Target, the Holliday junction resolvase RusA: MTERMSAKQYREQFVEPLAVDRARLTLTAMPPSANGLRKSFIKEGKVFSVKSDEYSGWRKAAVSEIQSQGAGRIVGPYFLFVTAQRHWRSKRARDIDNILKPISDALVKAGIVEDDCLAEWVSARWADDLGGHAVVIDVEVCS

Starting binder, an 89-residue minibinder: SSDDRKWKNLRRRARYLLKYVKSSERAAKKNPKYKDAIYELLKETKAALKKIEKNAKKLKLSKDNKKFLKSTIKNIQKIMKKIKKILSQ

Modelled complex:
């Protein structure tokens, strides 16, 4: 009858997670480039500019994936370290800093940090072998 | 100063923990299905409170800041006791 809820399930269903000093998160999909955030198309003779389906899909999936990891919340100023898999599904070069905005937005939306203006340090690097993950995110509270 | 910045961060964490335990109390009152999850989280809540107290000992706080922190910690502890009572019913 009454289904009991684990701590993990509780965190996943409610936006008030316990404050922690650090979190490590992984993503299975690479953020789109800054140029891939919007697209134009013609429908019924009119030109439209909207968020790309790729960006909208990535962000929704990323937020859900982050929330499912039960990482808690970093309260206050923080350090952000982003490691991304080089040549994820493409040999085309990408600017590493262009993934930071989508990642920061996802962290705020998922409730991992309060606001991206609290980032005291942000770093990003490419990795040649990230163990099958597209992105690894480390967040640490400032002491 | 470094102590001012550390105090600001500690105050933020204490206020957040108070918000968290108030939310947990409301959930425990509303729906039995949350009781087991809240029970498991009480251990983490106790650890967070102990860390706030430990970090506070490292700071030289003004009289007003000590009073604020002590009151906030008291409120957190009071709510934790209310939660334990609800969970035992």

The site ran from the target's N-terminal helix (Ala7, Tyr10, Arg11, Phe14) through the loop of Val15 to Asp21, and on to a patch around Val75, Gly76 and Glu114. The binder met it with its first two helices and the loop between them. Every structure and binding outcome here was computed, and nothing was measured. Each design was compared with its parent, the best design up to that point.

The first mutation was K33Q, in the binder's loop, where Lys33 made a backbone-to-backbone hydrogen bond with target Met5. Once modelled, it was expected to help, and the design became the parent. Gln33 bonded to the backbone of Glu3 instead and rested against that residue, while the backbone of binder Ala27 gained a hydrogen bond to target Tyr10. The benefit may have come from a resettling of the interface more than from the glutamine itself.

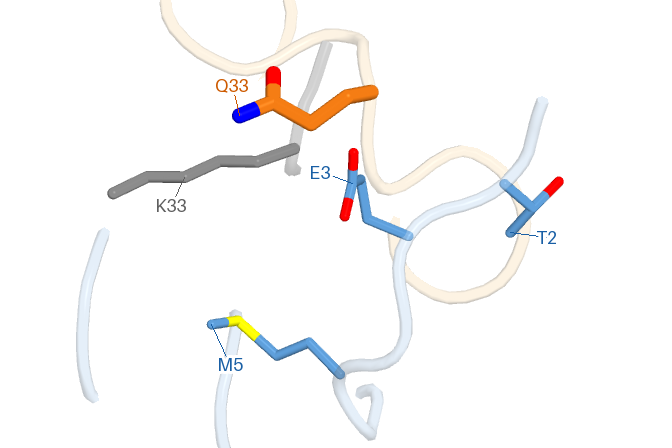
K33Q near target Thr2, Glu3 and Met5, with the old side chain gray, the new one orange and target residues blue. Each close-up shows one of several predicted models, with close polar atoms joined by dashes; the discussion ignores those that don't recur across predictions.

R12Y changed a helix 1 arginine that lay against target Val75 and Gly76 and formed a salt bridge with Glu114. This was expected to help, and it was carried forward. Tyr12 gave up the salt bridge but stayed on Gly76 and reached Leu118. A flat ring probably suited this patch, since glycine leaves its backbone exposed and leucine offers a nonpolar surface.

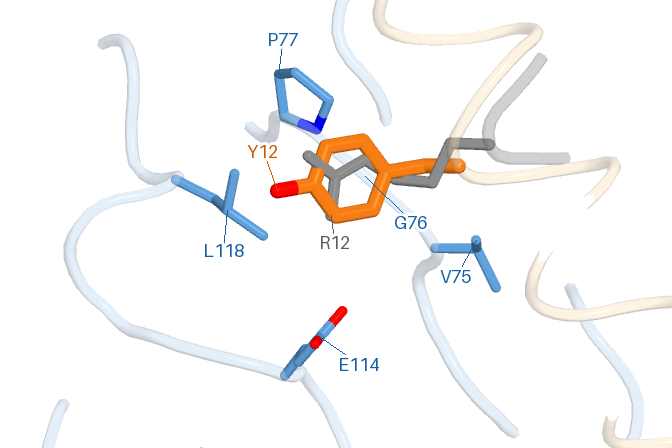
R12Y beside target Val75, Gly76, Glu114 and Leu118.

Y34I replaced a loop tyrosine that touched target Glu3, Met5, Tyr10 and Phe14. The swap was expected to hurt and was dropped. Ile34 kept Met5 and Tyr10 but not Glu3 or Phe14, and neighboring binder Gln33 also let go of Glu3. The shorter, branched side chain apparently could not span the surface that the ring had covered.

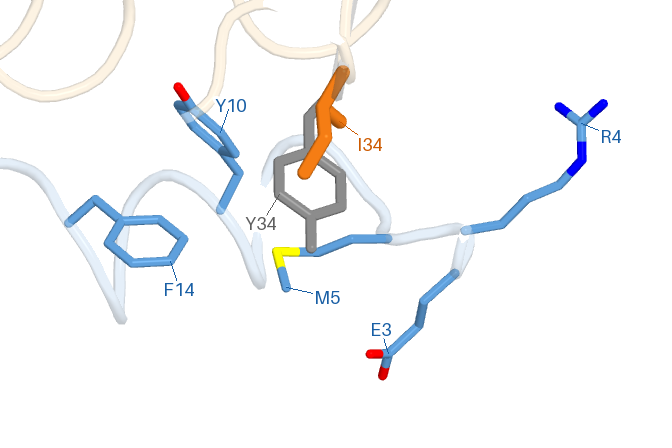
Y34I among target Glu3, Met5, Tyr10 and Phe14.

In helix 2, L41Y altered a leucine nestled against target Ala7, Tyr10 and Val15. The model indicated that it would be expected to hurt. Tyr41 held only Val15, and binder Gln33 again lost Glu3. The ring was probably too large to sit against the target helix as leucine had.

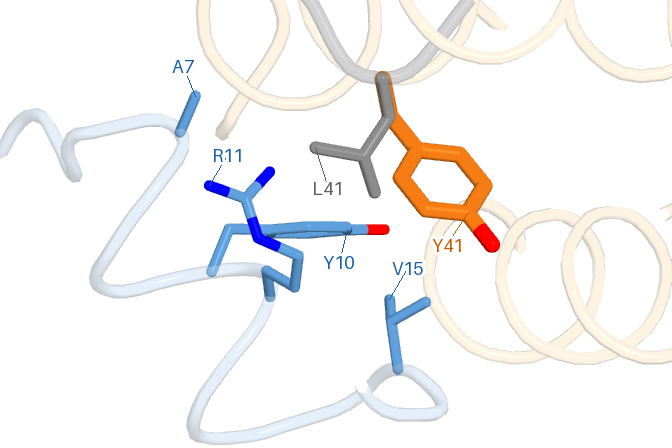
L41Y with target Ala7, Tyr10, Arg11 and Val15.

A27Q lengthened a helix 1 residue that sat against target Tyr10 and Phe14, with its backbone hydrogen-bonded to Tyr10. It was expected to hurt badly. Gln27 kept those contacts, touched Val15 and even bonded to the backbone of Phe14, so the contacts alone did not explain the result. Possibly alanine allowed a close approach that a long polar side chain strained.

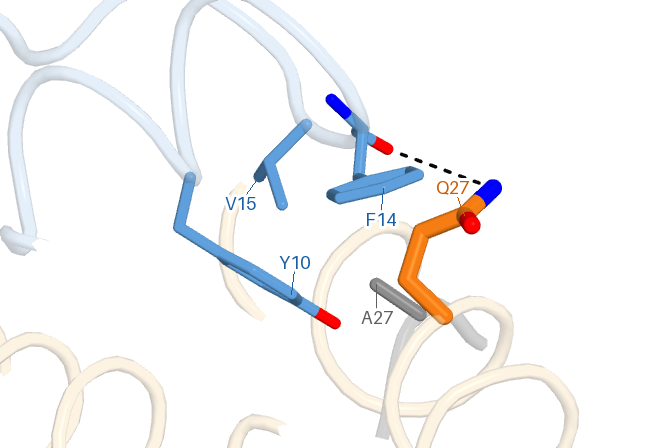
A27Q facing target Tyr10, Phe14 and Val15.

R15K exchanged one positive residue for another in helix 1, where Arg15 had a salt bridge with target Glu114. No real difference was expected, and the parent stayed. Lys15 made no lasting contact with the target, which suggested that the bridge had contributed little.

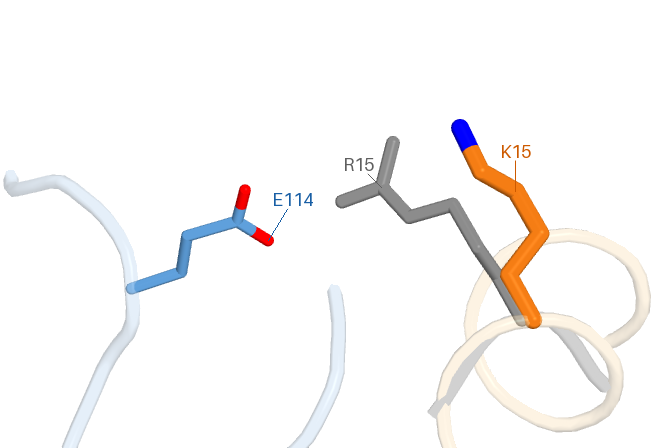
R15K and target Glu114.

Back in the loop, N31L replaced an asparagine that leaned on target Phe14. This mutation was expected to hurt. Leu31 touched both Tyr10 and Phe14 and bonded to Tyr10 through its backbone, but binder Tyr34 lost Phe14 and binder Leu41 lost Ala7 and Val15. The local gain seems to have come at the expense of other packing.

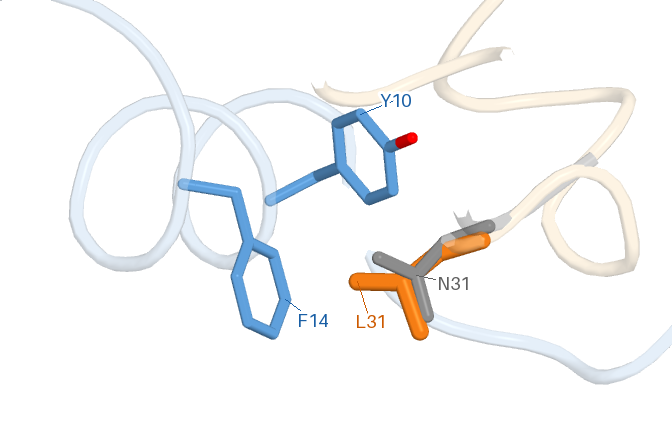
N31L next to target Tyr10 and Phe14.

Y20F removed the hydroxyl from a helix 1 tyrosine that hydrogen-bonded to target Arg11 and lay against Arg11, Val15, Glu16 and Leu18. It was expected neither to help nor to hurt, and was not kept. Phe20 lost the hydrogen bond and Leu18 but retained the rest, so the hydroxyl appeared dispensable while the ring remained.

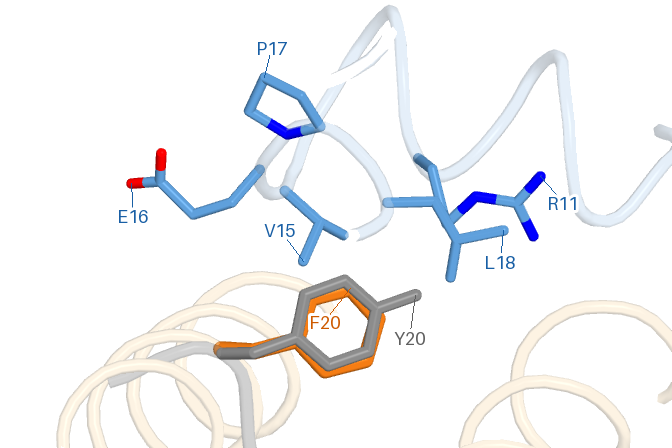
Y20F with target Arg11, Val15, Glu16 and Leu18.

Y20Q put a neutral amide in place of the same tyrosine, with its Arg11 bond and broad packing. Here the mutation was expected to hurt. Gln20 bonded to the backbone of target Glu16 and Pro17 and touched Glu16, but left Arg11, Val15 and Leu18. Those new bonds apparently did not make up for the ring and its contact with Arg11.

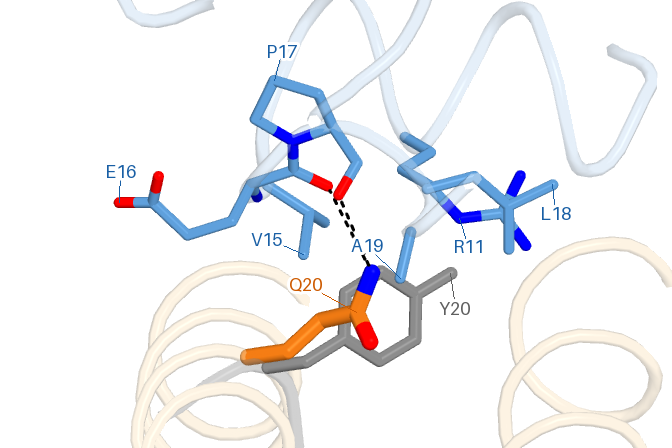
Y20Q with target Arg11, Val15, Glu16 and Pro17.

The next design combined R13T, Y20F and S23T in helix 1. Arg13 had paired with target Asp21 and touched Val75, Tyr20 had lain across Arg11 and the following loop, and Ser23 had touched Val15. Together they were expected to hurt severely, and the binder could no longer be placed reliably on the target. Since Y20F alone had been neutral, suspicion fell on the threonines or the combination. Losing the Asp21 salt bridge and adding branched residues to a helix were both plausible causes, but neither was isolated.

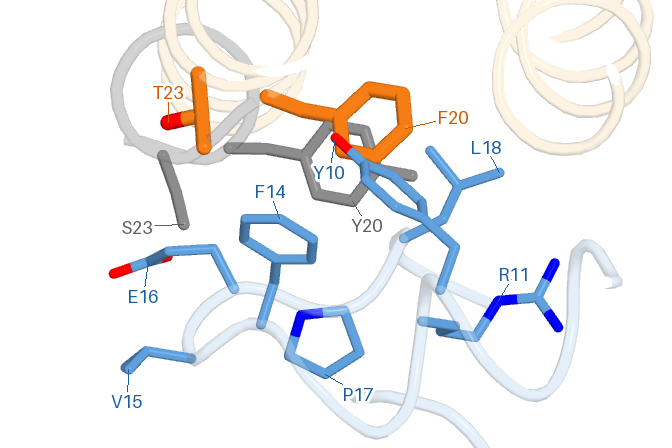
Y20F and S23T near target Arg11, Phe14, Val15 and Glu16.

Y20D placed a short acid where Tyr20 had bonded to target Arg11 and covered Val15, Glu16 and Leu18. It was expected to help, and this design became the parent. Asp20 shed the packing and formed a salt bridge with Arg11, while binder Lys19 settled against Glu16 and the backbone of binder Asn31 bonded to Tyr10. Engaging Arg11 seemed to be the common thread at this position: either ring could lie against it, aspartate could pair with its charge, and glutamine had done neither.

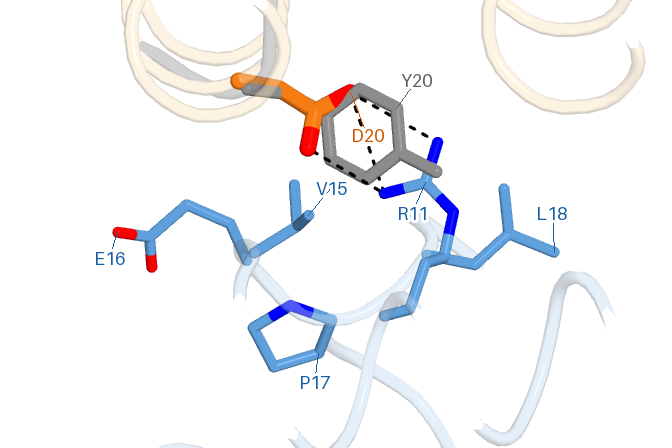
Y20D with target Arg11, Val15, Glu16 and Leu18.

I38F enlarged a helix 2 isoleucine that rested on target Tyr10. The larger residue was expected to hurt a great deal. Phe38 still touched Tyr10, but the backbones of binder Ala27 and Ala28 lost their hydrogen bonds to it, and Ala27 came away from Phe14. The added bulk probably disturbed the seat that the two helices formed for Tyr10.

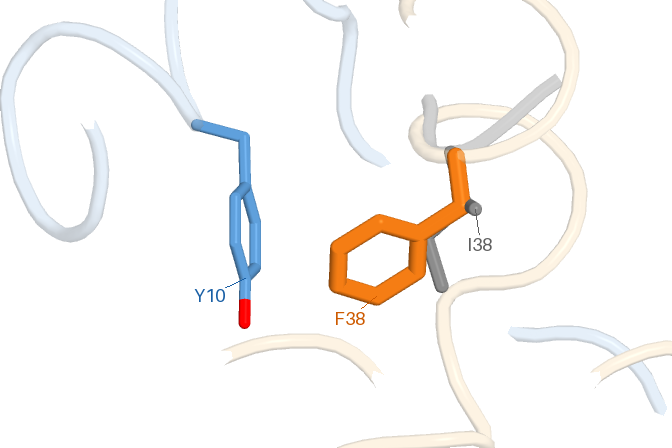
I38F against target Tyr10.

Y16R replaced a helix 1 tyrosine that bonded to the backbone of target Pro17 and lay on Ala19, Arg73 and Val75. It was expected to hurt heavily. No dependable binding arrangement emerged, so new contacts could not be read. Losing the ring and its hydroxyl while bringing a positive charge toward Arg73 was a likely explanation.

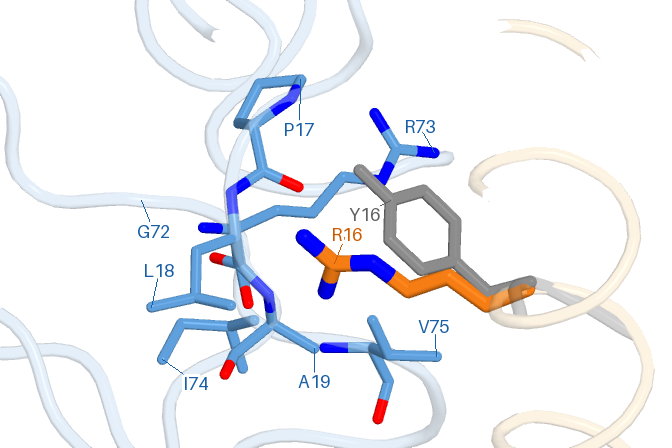
Y16R, laid onto the parent's pose, near target Pro17, Ala19, Arg73 and Val75.

S23Q extended a small helix 1 residue that touched target Val15. The change was expected to hurt. Gln23 left Val15 for Glu16, resting on it and bonding to both its backbone and its side chain. The contacts gave no clear reason for the decline, although exposed hydrogen bonds often gain little over bonds to water.

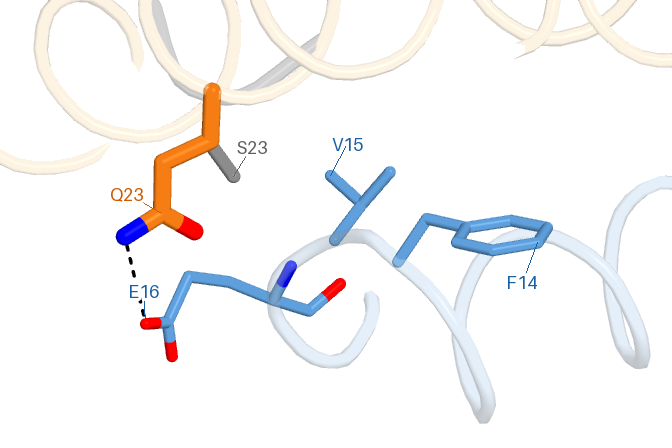
S23Q beside target Phe14, Val15 and Glu16.

Another design brought together N9Q and L17T in helix 1 with E44Q in helix 2. Asn9 had bonded to the backbone of target Cys142, Leu17 had made no steady target contact, and Glu44 had formed a salt bridge with Arg11 and touched Leu18. The set was expected to help, and all three mutations passed into the parent. Gln9 bonded to the backbone of Pro77, Thr17 stayed off the target, and Gln44 held Arg11 by a hydrogen bond while keeping Leu18. With binder Asp20 already paired to Arg11, a second acid may have been unnecessary, but no single mutation could be credited.

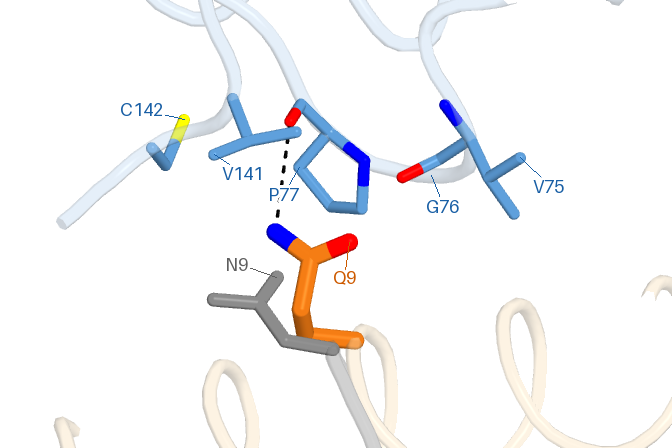
N9Q near target Gly76, Pro77, Val141 and Cys142.

T45I changed a helix 2 threonine that had no consistent contact with the target. It was expected to leave binding much as it was, and was set aside. Ile45 also stayed clear of the target, so its extra nonpolar surface presumably had nothing there to act on.

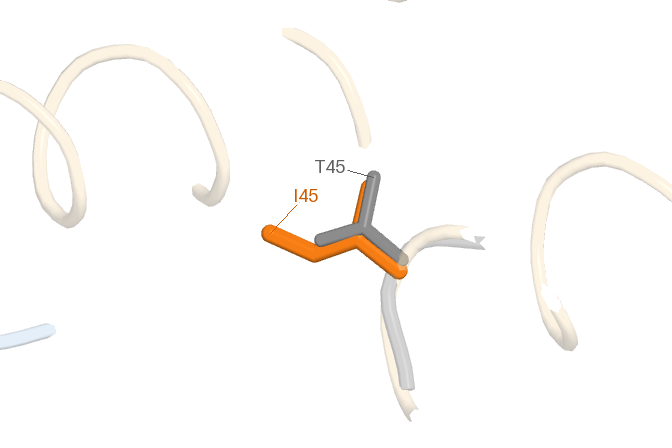
T45I, with no target residue close enough to be drawn.

N31T altered the loop asparagine, which in this parent touched target Tyr10 and Phe14 and bonded to Tyr10 through its backbone. Little or no change was expected, and the parent stood. Thr31 hydrogen-bonded to Tyr10 and kept Phe14. A small polar residue seemed able to fill this role without the disturbance seen with leucine.

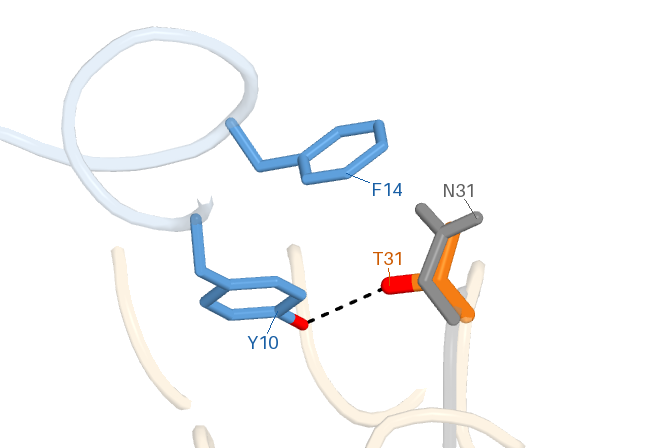
N31T next to target Tyr10 and Phe14.

The best design overall carried N9Q, R12Y, L17T, Y20D, K33Q and E44Q. It was predicted to bind far better than the starting binder, with a confidently modelled interface.

Final binder: SSDDRKWKQLRYRARYTLKDVKSSERAAKKNPQYKDAIYELLKQTKAALKKIEKNAKKLKLSKDNKKFLKSTIKNIQKIMKKIKKILSQ

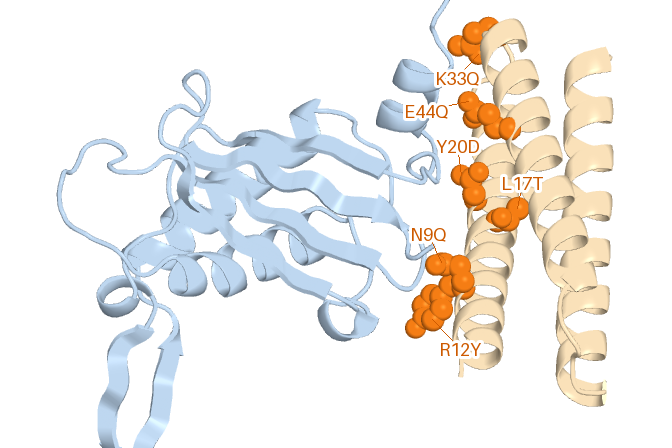
The final complex, with the target pale blue, the binder pale orange and the side chains that differ from the start as orange spheres.

The predictions favored a close fit around target Tyr10 and Phe14. On the binder, that meant a small Ala27, a small polar residue at 31, an aromatic Tyr34, and aliphatic Ile38 and Leu41, with backbone hydrogen bonds to Tyr10 from positions 27, 28 and 31. Along helix 1, they favored Tyr12 over target Gly76 and Leu118, and Tyr16 against target Pro17, Ala19, Arg73 and Val75. Target Arg11 was best met by binder Asp20, with Gln44 alongside. Binder Arg13 and Lys51 paired with target Asp21, though neither was tested alone. Gln33 helped when introduced but had no steady target contact in the final model, and positions 15 and 45 tolerated the changes tried.

The predictions argued against added bulk at binder positions 23, 27, 38 and 41, leucine at 31, glutamine at 20, and trading the rings at 16 and 34 for arginine and isoleucine, respectively. They gave no reason to chase extra hydrogen bonds for their own sake, since the glutamines at 20, 23 and 27 each made new ones and were still expected to hurt.